# Substitutions in a minibinder against a Lactococcus FMN reductase-like protein

The target is an NADPH-dependent FMN reductase-like domain-containing protein from Lactococcus, and the sequence used may represent one domain of it. The site spans helices and neighbouring loops, combining many aromatic side chains with several glycines and acidic residues.

Target sequence: MNTLLINASAEKGDTTRSIARAISTEFDEIRLVDQNIAQFGQVSEIEKDDFDKVIAKINTADKIIGSPVYWGGLTSLLYTFIDRLGEVYHTPKNPFRDKEVVIIVQGAWPQEVLPHAKVYFEHFAENYNFHLLAIVTNLQEAASVNL

Starting minibinder, 75 residues: SKEKKKFFKEFKKQYYNRIRRYQSRIQRLLRKIDDDDDDDDDDDEKERLRYQVEFLIFQMKVQFEYYESLKKAAS

A model of the two together, with the target as the first chain:
């Protein structure tokens, strides 16, 4: 049983990890800021990027903690990755099928974002066939999750 | 507030750039789907391309709704 944190934060702070640790005591981590992921339609056939490596890492996990950060450049990292997932939409290469997923919503105004994040990730779960267990915004909410 | 307006200006620039990229990519995908020199062994590829178009249209719809919500909050 493996848990993977997909960290969309560019900051070195441990707030995301602290919230993730309340959800699961052990996890691997991928930071999107450390990955070379080209925007959709811009991947060179000769020079591959890190997208397939990220997909392969997701395939090793049963449980996913996603940490979108809304507002600013960190939202761009998440959108870039999600847009690339369109390449595996409705294909056998979809790495999220049957995963158990928890989302940590962070940003300047997480309570204003939460309704939109819920709609977005519920639809994403339907399209990519995973089980969205919870969307949390803080340590107390995260501690209530049974992952 | 002044902080919300600053964040919205930054989000707005990124939003328009993303939408233009989605539109450009959709146009390129639609041209590939309509290519007249296709043979029958491309039908699976065309279906894959149609799903990518569907995905991009959904991304545009959801992001438009979010953009409009932030615009109201920043006003």
């Amino acid at each position: 049983m493996n848990t993977l944190l997909i960290n969309a934060s560019a900051e070195k702070g441990d707030t995301t990890r602290s919230i993730a640790r309340a959800i699961s005591t052990e996890f691997d981590e991928i930071r999107l800021v450390d990955q070379n992921i080209a925007q959709f339609g811009q991947v060179s056939e000769i020079e591959k990027d890190d997208f397939d490596k990220v997909i392969a890492k997701i395939n090793t996990a049963d449980k996913i903690i996603g940490s979108p950060v809304y507002w600013g450049g960190l939202t761009s990292l998440l959108y870039t990755f999600i847009d690339r997932l369109g390449e595996v939409y409705h294909t056998p290469k979809n790495p999220f099928r049957d995963k158990e997923v928890v989302i940590i919503v962070q940003g300047a105004w997480p309570q204003e974002v939460l309704p939109h994040a819920k709609v977005y990730f519920e639809h994403f779960a339907e399209n990519y066939n995973f089980h969205l267990l919870a969307i949390v915004t803080n340590l107390q909410e995260a501690a209530s999750v049974n992952l | 507030s002044k902080e919300k307006k600053k964040f919205f200006k930054e989000f707005k620039k990124q939003y328009y750039n993303r939408i233009r990229r989605y539109q450009s990519r959709i146009q390129r995908l639609l041209r590939k789907i309509d290519d007249d020199d296709d043979d029958d062994d491309d039908d699976d590829e065309k279906e894959r391309l149609r799903y990518q178009v569907e995905f991009l249209i959904f991304q545009m719809k959801v992001q438009f709704e979010y953009y409009e919500s932030l615009k109201k909050a920043a006003s």

The binder engages the site with two helices. Helix 1 runs from target Trp109 and Trp71 past Tyr79 to Phe40, while helix 2 returns from target Tyr89 and His90 across Tyr120 to His116. All structures and outcomes here come from computational prediction, and none has been measured. Each variant is compared with its parent, the best design up to that point.

## 1. R21V and Q59K

Together, R21V and Q59K weaken predicted binding. In helix 1, Arg21 hydrogen-bonds to target Gln39 and rests against Phe40, whereas the short valine makes no lasting contact. In helix 2, Lys59 trades the glutamine's hydrogen bond to target Tyr120 for a salt bridge with Asp83. Binder Phe55 also loses some packing. The new charge pair apparently does not offset these losses, though either substitution could be responsible.

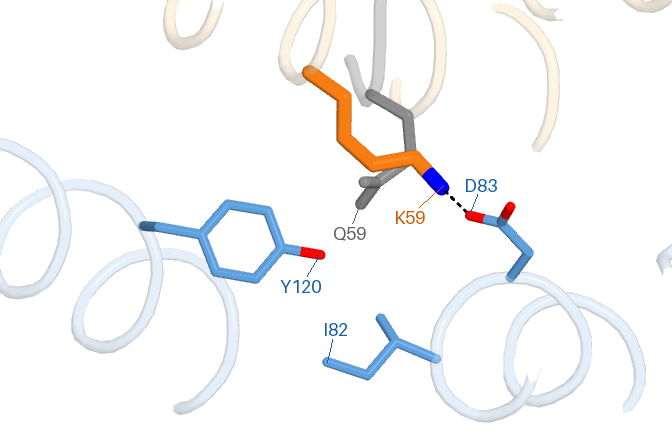
Q59K beside target Ile82, Asp83 and Tyr120, with the old side chain in gray, the new one in orange and target residues in blue. Each close-up shows one of several predicted models, with close polar atoms joined by dashes; the text goes by what most predictions agree on, which may be fewer bonds.

## 2. Y51S and Q59V

The variant with Y51S and Q59V is a poorer predicted binder. Tyr51 in helix 2 lies against target Tyr89 and His90, which serine hardly reaches. Val59 gives up both the hydrogen bond and the packing with target Tyr120. Shortening both side chains probably leaves this helix less well seated, and the starting design remains the parent.

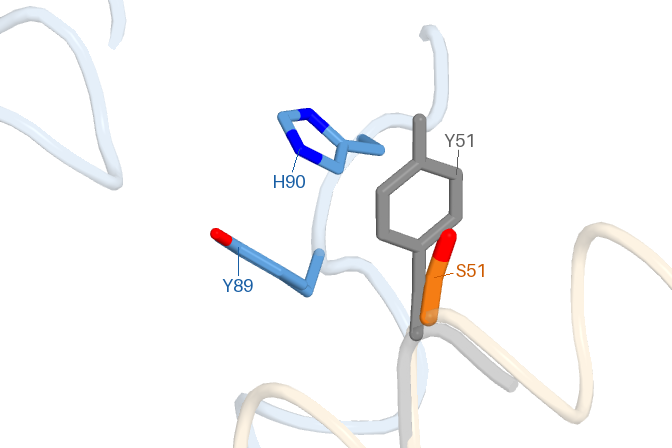
Y51S with target Tyr89 and His90.

## 3. L70F

L70F is expected to help. Near the end of helix 2, Leu70 touches only target Trp71, while phenylalanine also reaches Gly72 and His116. The broader ring plausibly fills the space between these aromatic side chains and the exposed glycine backbone. Elsewhere, binder Glu54 and Gln59 gain hydrogen bonds to target Tyr89 and Asp83, respectively, and binder Gln14 loses its bond to target Ser76. L70F is carried forward.

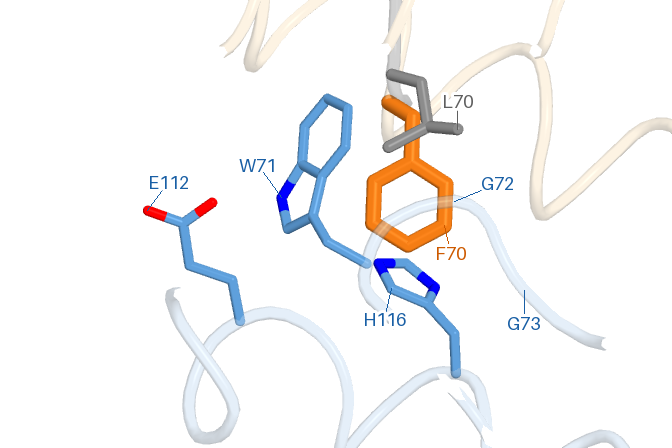
L70F among target Trp71, Gly72, Gly73, Glu112 and His116.

## 4. Y22R

With Y22R, predicted binding is much weaker. Tyr22 in helix 1 both hydrogen-bonds to target Asp83 and packs against it. Arginine forms a salt bridge instead, but the packing disappears, as does that of binder Phe55 on the same aspartate. The fit of the phenol ring thus seems to matter more here than a complementary charge. The parent keeps Tyr22.

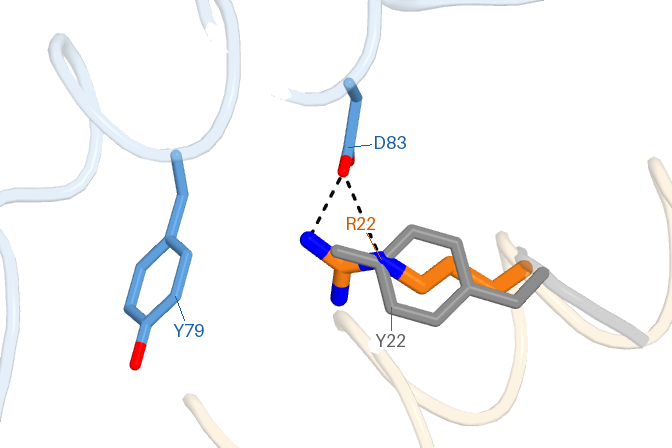
Y22R near target Tyr79 and Asp83.

## 5. Y51N

Y51N leaves predicted binding essentially unchanged and is not adopted. Asparagine stays against target His90 but loses Tyr89, suggesting that the ring at binder position 51 contributes little.

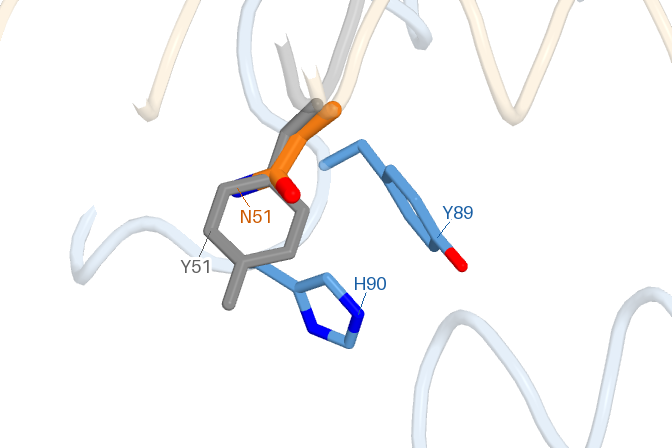
Y51N beside target Tyr89 and His90.

## 6. Y51N and F55A

Combining Y51N with F55A is expected to hurt. Phe55 in helix 2 spans target Ile82, Asp83, Gly86, Tyr89 and Tyr128, of which alanine retains only Tyr89. Binder Asn51 still meets target Tyr89 and His90. Because Y51N alone is neutral in this parent, the cost probably comes from removing the ring that covers this patch. Neither substitution is kept.

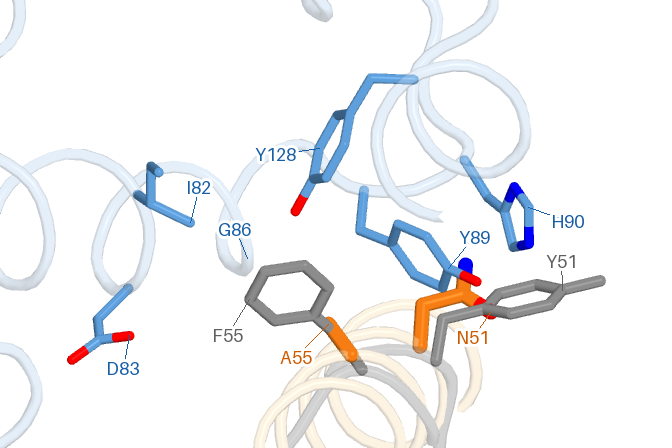
F55A and Y51N with target Ile82, Asp83, Gly86, Tyr89, His90 and Tyr128.

## 7. L56F and S69G

L56F and S69G, both in helix 2, give a better predicted binder. Phe56 preserves the leucine's contact with target Phe40 and extends to Asp83, while Gly69 largely withdraws from target His116. Binder Arg25 gains a salt bridge with target Asp83 and replaces binder Arg21 as the hydrogen-bond partner of target Gln39. Fuller packing around the new ring is a plausible cause, although the substitutions are not tested separately. Both enter the parent.

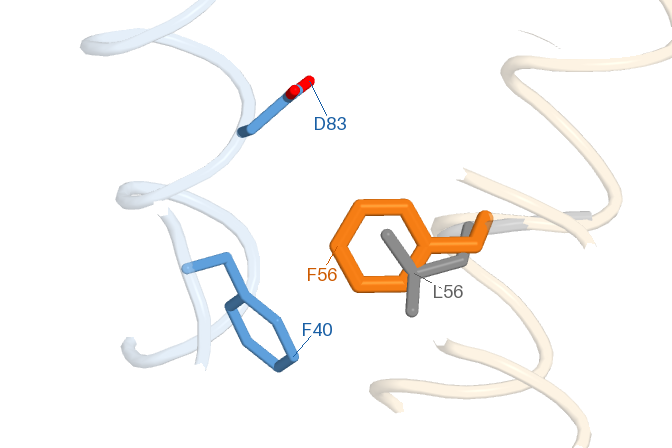
L56F next to target Phe40 and Asp83.

## 8. Y51S and F70D

Y51S with F70D makes a far poorer predicted binder. Binder Phe70 contacts target Trp71, Gly72, Val113 and His116, and aspartate holds none of them. Ser51 only grazes target Tyr89 and His90. Given the earlier tolerance of asparagine at position 51, the likelier cause is a small charged group replacing a ring on a largely nonpolar patch. New polar contacts elsewhere do not compensate, and the parent stands.

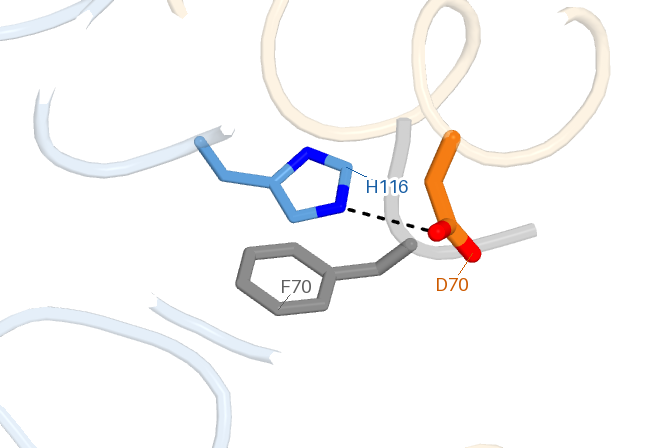
F70D near target His116, with the old binder superimposed on the new pose.

## 9. F7Y and Q59F

After F7Y and Q59F, predicted binding is stronger. Tyr7 in helix 1 lies against target Trp71 and Trp109, just as phenylalanine does. At binder position 59, a hydrogen bond to target Tyr120 gives way to packing against Tyr79, Ile82, Tyr120 and Phe124. This hydrophobic, aromatic cluster probably suits a ring better than an amide, although a contribution from F7Y cannot be excluded. Both substitutions are carried forward.

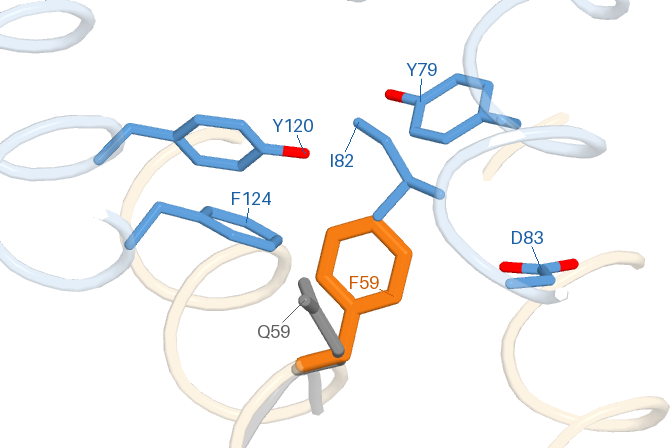
Q59F among target Tyr79, Ile82, Asp83, Tyr120 and Phe124.

## 10. K4V and F59H

K4V and F59H together are expected to hurt substantially. At the start of helix 1, Val4 still touches target Trp71 but lacks the lysine's contact with Trp109 and salt bridge with Glu112. Binder His59 hydrogen-bonds to target Tyr120 but no longer reaches Tyr79 or Phe124. The lost charge pair and the smaller, more polar ring may both contribute. The parent is unchanged.

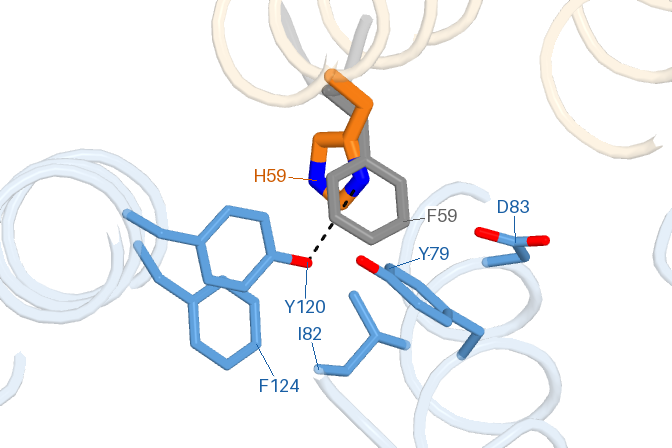
F59H with target Tyr79, Ile82, Asp83, Tyr120 and Phe124.

## 11. Y51N

In the current parent, Y51N has no appreciable effect on predicted binding. Binder Tyr51 now packs only against target His90, and asparagine merely brushes Tyr89, His90 and Thr91. This contact again appears dispensable, but with nothing gained the tyrosine stays.

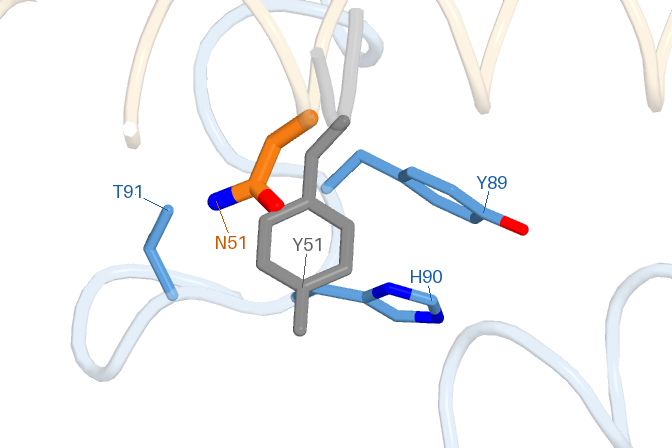
Y51N near target Tyr89, His90 and Thr91.

## 12. F58L

F58L is expected neither to help nor to hurt. Phe58 in helix 2 meets target His123, Phe124 and Asn127, whereas leucine keeps only Asn127. Binder Phe59 also loses target Tyr79 and Ile82. The contacts do not explain why these losses are tolerated. The substitution is not retained.

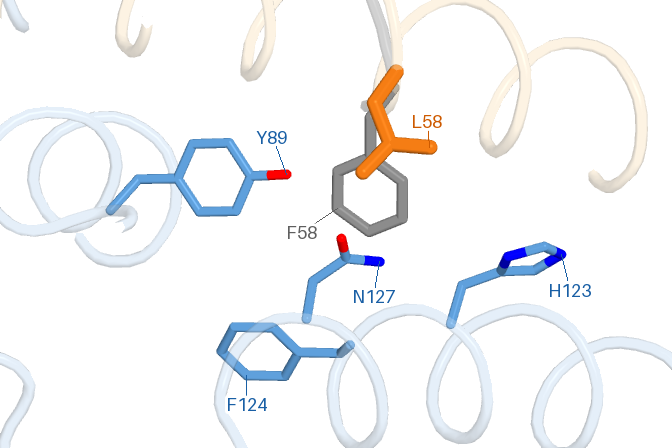
F58L beside target Tyr89, His123, Phe124 and Asn127.

## 13. F55A

With F55A alone, predicted binding is about the same. Alanine touches target Gly86 and Tyr89 but loses Ile82, Asp83 and Tyr128. Meanwhile, binder Phe59 exchanges its contacts with target Tyr79 and Tyr120 for Asp83 and Gly86. Its ring may partly cover the vacated surface, an option unavailable in variant 6, which has Gln59. The parent retains Phe55.

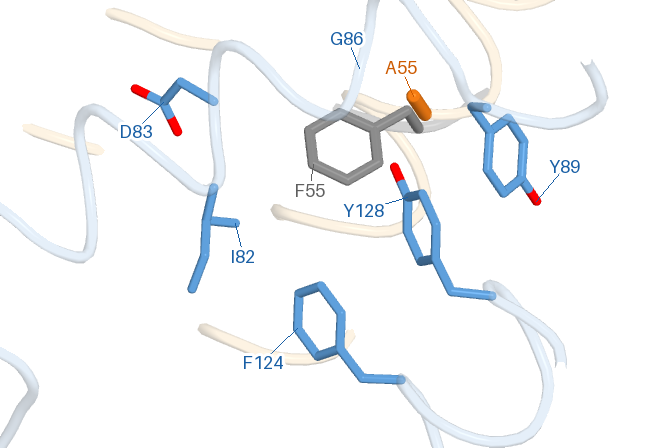
F55A among target Ile82, Asp83, Gly86, Tyr89, Phe124 and Tyr128.

## 14. K4Y and F58Y

Pairing K4Y with F58Y yields weaker predicted binding. Binder Tyr4 rests against target Glu112 without the lysine's salt bridge, and it loses Trp71 and Trp109. Binder Tyr58 gains a hydrogen bond to target His123 but leaves Phe124. Since position 58 tolerates leucine, the loss of Lys4 is a reasonable suspect, although the added hydroxyl at 58 could carry its own cost. Neither substitution is adopted.

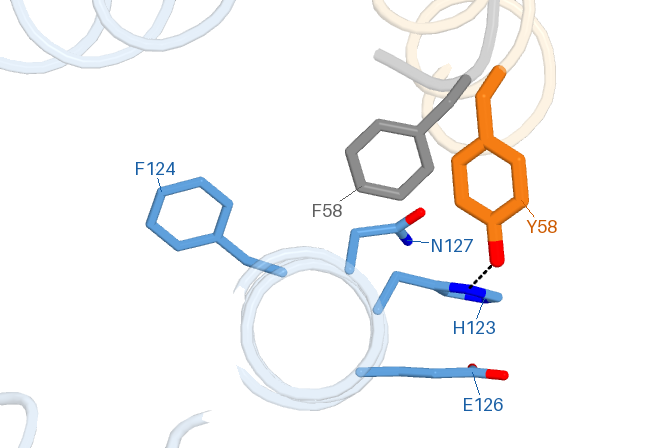
F58Y with target His123, Phe124, Glu126 and Asn127.

## 15. F8Q and F11W

The helix 1 substitutions F8Q and F11W produce a much poorer predicted binder. Gln8 loses the phenylalanine's packing on target Trp71. Binder Phe11 covers target Gly72 and Gly73, but the bulkier tryptophan touches only Gly72. Lost nonpolar contact, a poor fit against the glycine loop, or both could account for the result. The parent keeps both phenylalanines.

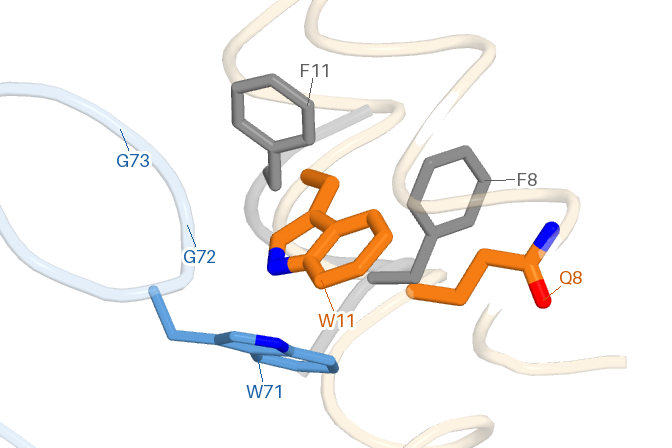
F11W and F8Q beside target Trp71, Gly72 and Gly73.

## 16. F11Y and Y51N

F11Y with Y51N roughly matches the parent in predicted binding and is not carried forward. Asn51 again only skims target Tyr89, His90 and Thr91. Binder Tyr11, like tryptophan, keeps target Gly72 and loses Gly73. That loss alone is therefore unlikely to explain variant 15, which points instead to F8Q or the bulk of tryptophan.

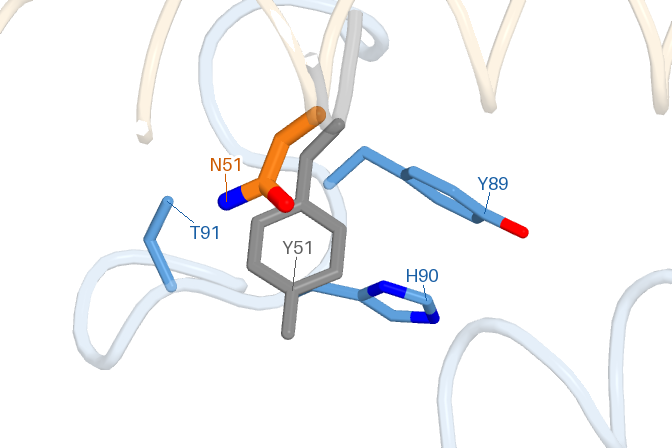
Y51N alongside target Tyr89, His90 and Thr91.

## 17. D37P and A73I

D37P and A73I make little difference to predicted binding. Position 37 lies in the binder's connecting loop, where neither residue engages the target steadily. At the end of helix 2, Ile73 packs against target Trp71 and Glu112, which alanine scarcely reaches, but this peripheral contact seems to add little. The parent is retained.

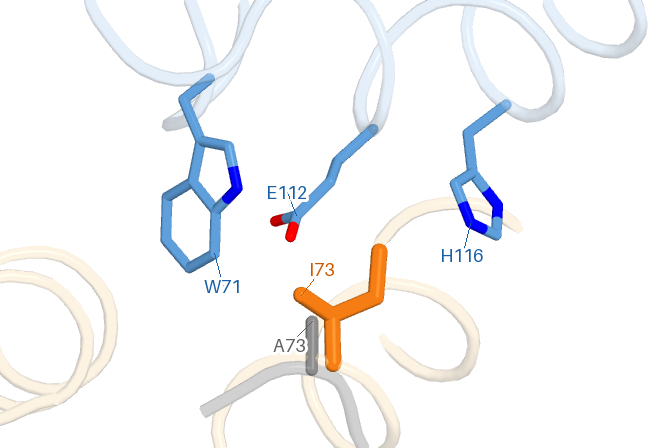
A73I near target Trp71, Glu112 and His116.

## Final design and preferences of the site

The best design is variant 9, which carries F7Y, L56F, Q59F, S69G and L70F. Its predicted binding is much stronger than that of the starting design, and its interface is modelled with confidence.

Final sequence: SKEKKKYFKEFKKQYYNRIRRYQSRIQRLLRKIDDDDDDDDDDDEKERLRYQVEFFIFFMKVQFEYYEGFKKAAS

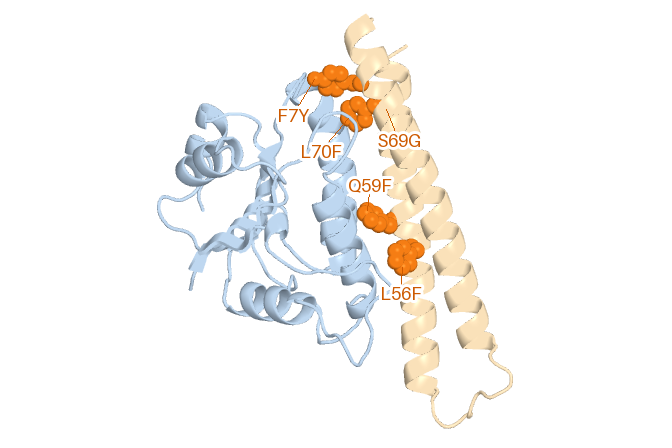
The final complex, with the target in pale blue, the binder in pale orange and side chains that differ from the start as orange spheres.

The predictions favor aromatic packing along helix 2. The clearest case is binder Phe70, set against target Trp71, Gly72, Val113 and His116. Binder Phe59 fits among target Tyr79, Ile82, Tyr120 and Phe124, and binder Phe56 meets target Phe40 and Asp83, although the evidence for each comes from paired substitutions. A ring at binder position 55 appears important when position 59 is glutamine, and less so when it is phenylalanine.

On helix 1, the predictions favor Tyr22, which offers target Asp83 both a hydrogen bond and packing. More tentatively, they favor Lys4, which pairs with target Glu112 while lying against Trp71 and Trp109, along with phenylalanine at binder position 8 and phenylalanine or tyrosine at 11. The binder tolerates Asn51, Leu58, and Pro37 with Ile73, without predicted benefit.

The choices to avoid are arginine at binder position 22 and, judging from paired substitutions, aspartate at 70, lysine, valine or histidine at 59, replacement of Lys4, and Gln8 with Trp11. In these predictions, a new salt bridge or hydrogen bond generally fails to make up for the loss of a well-packed ring.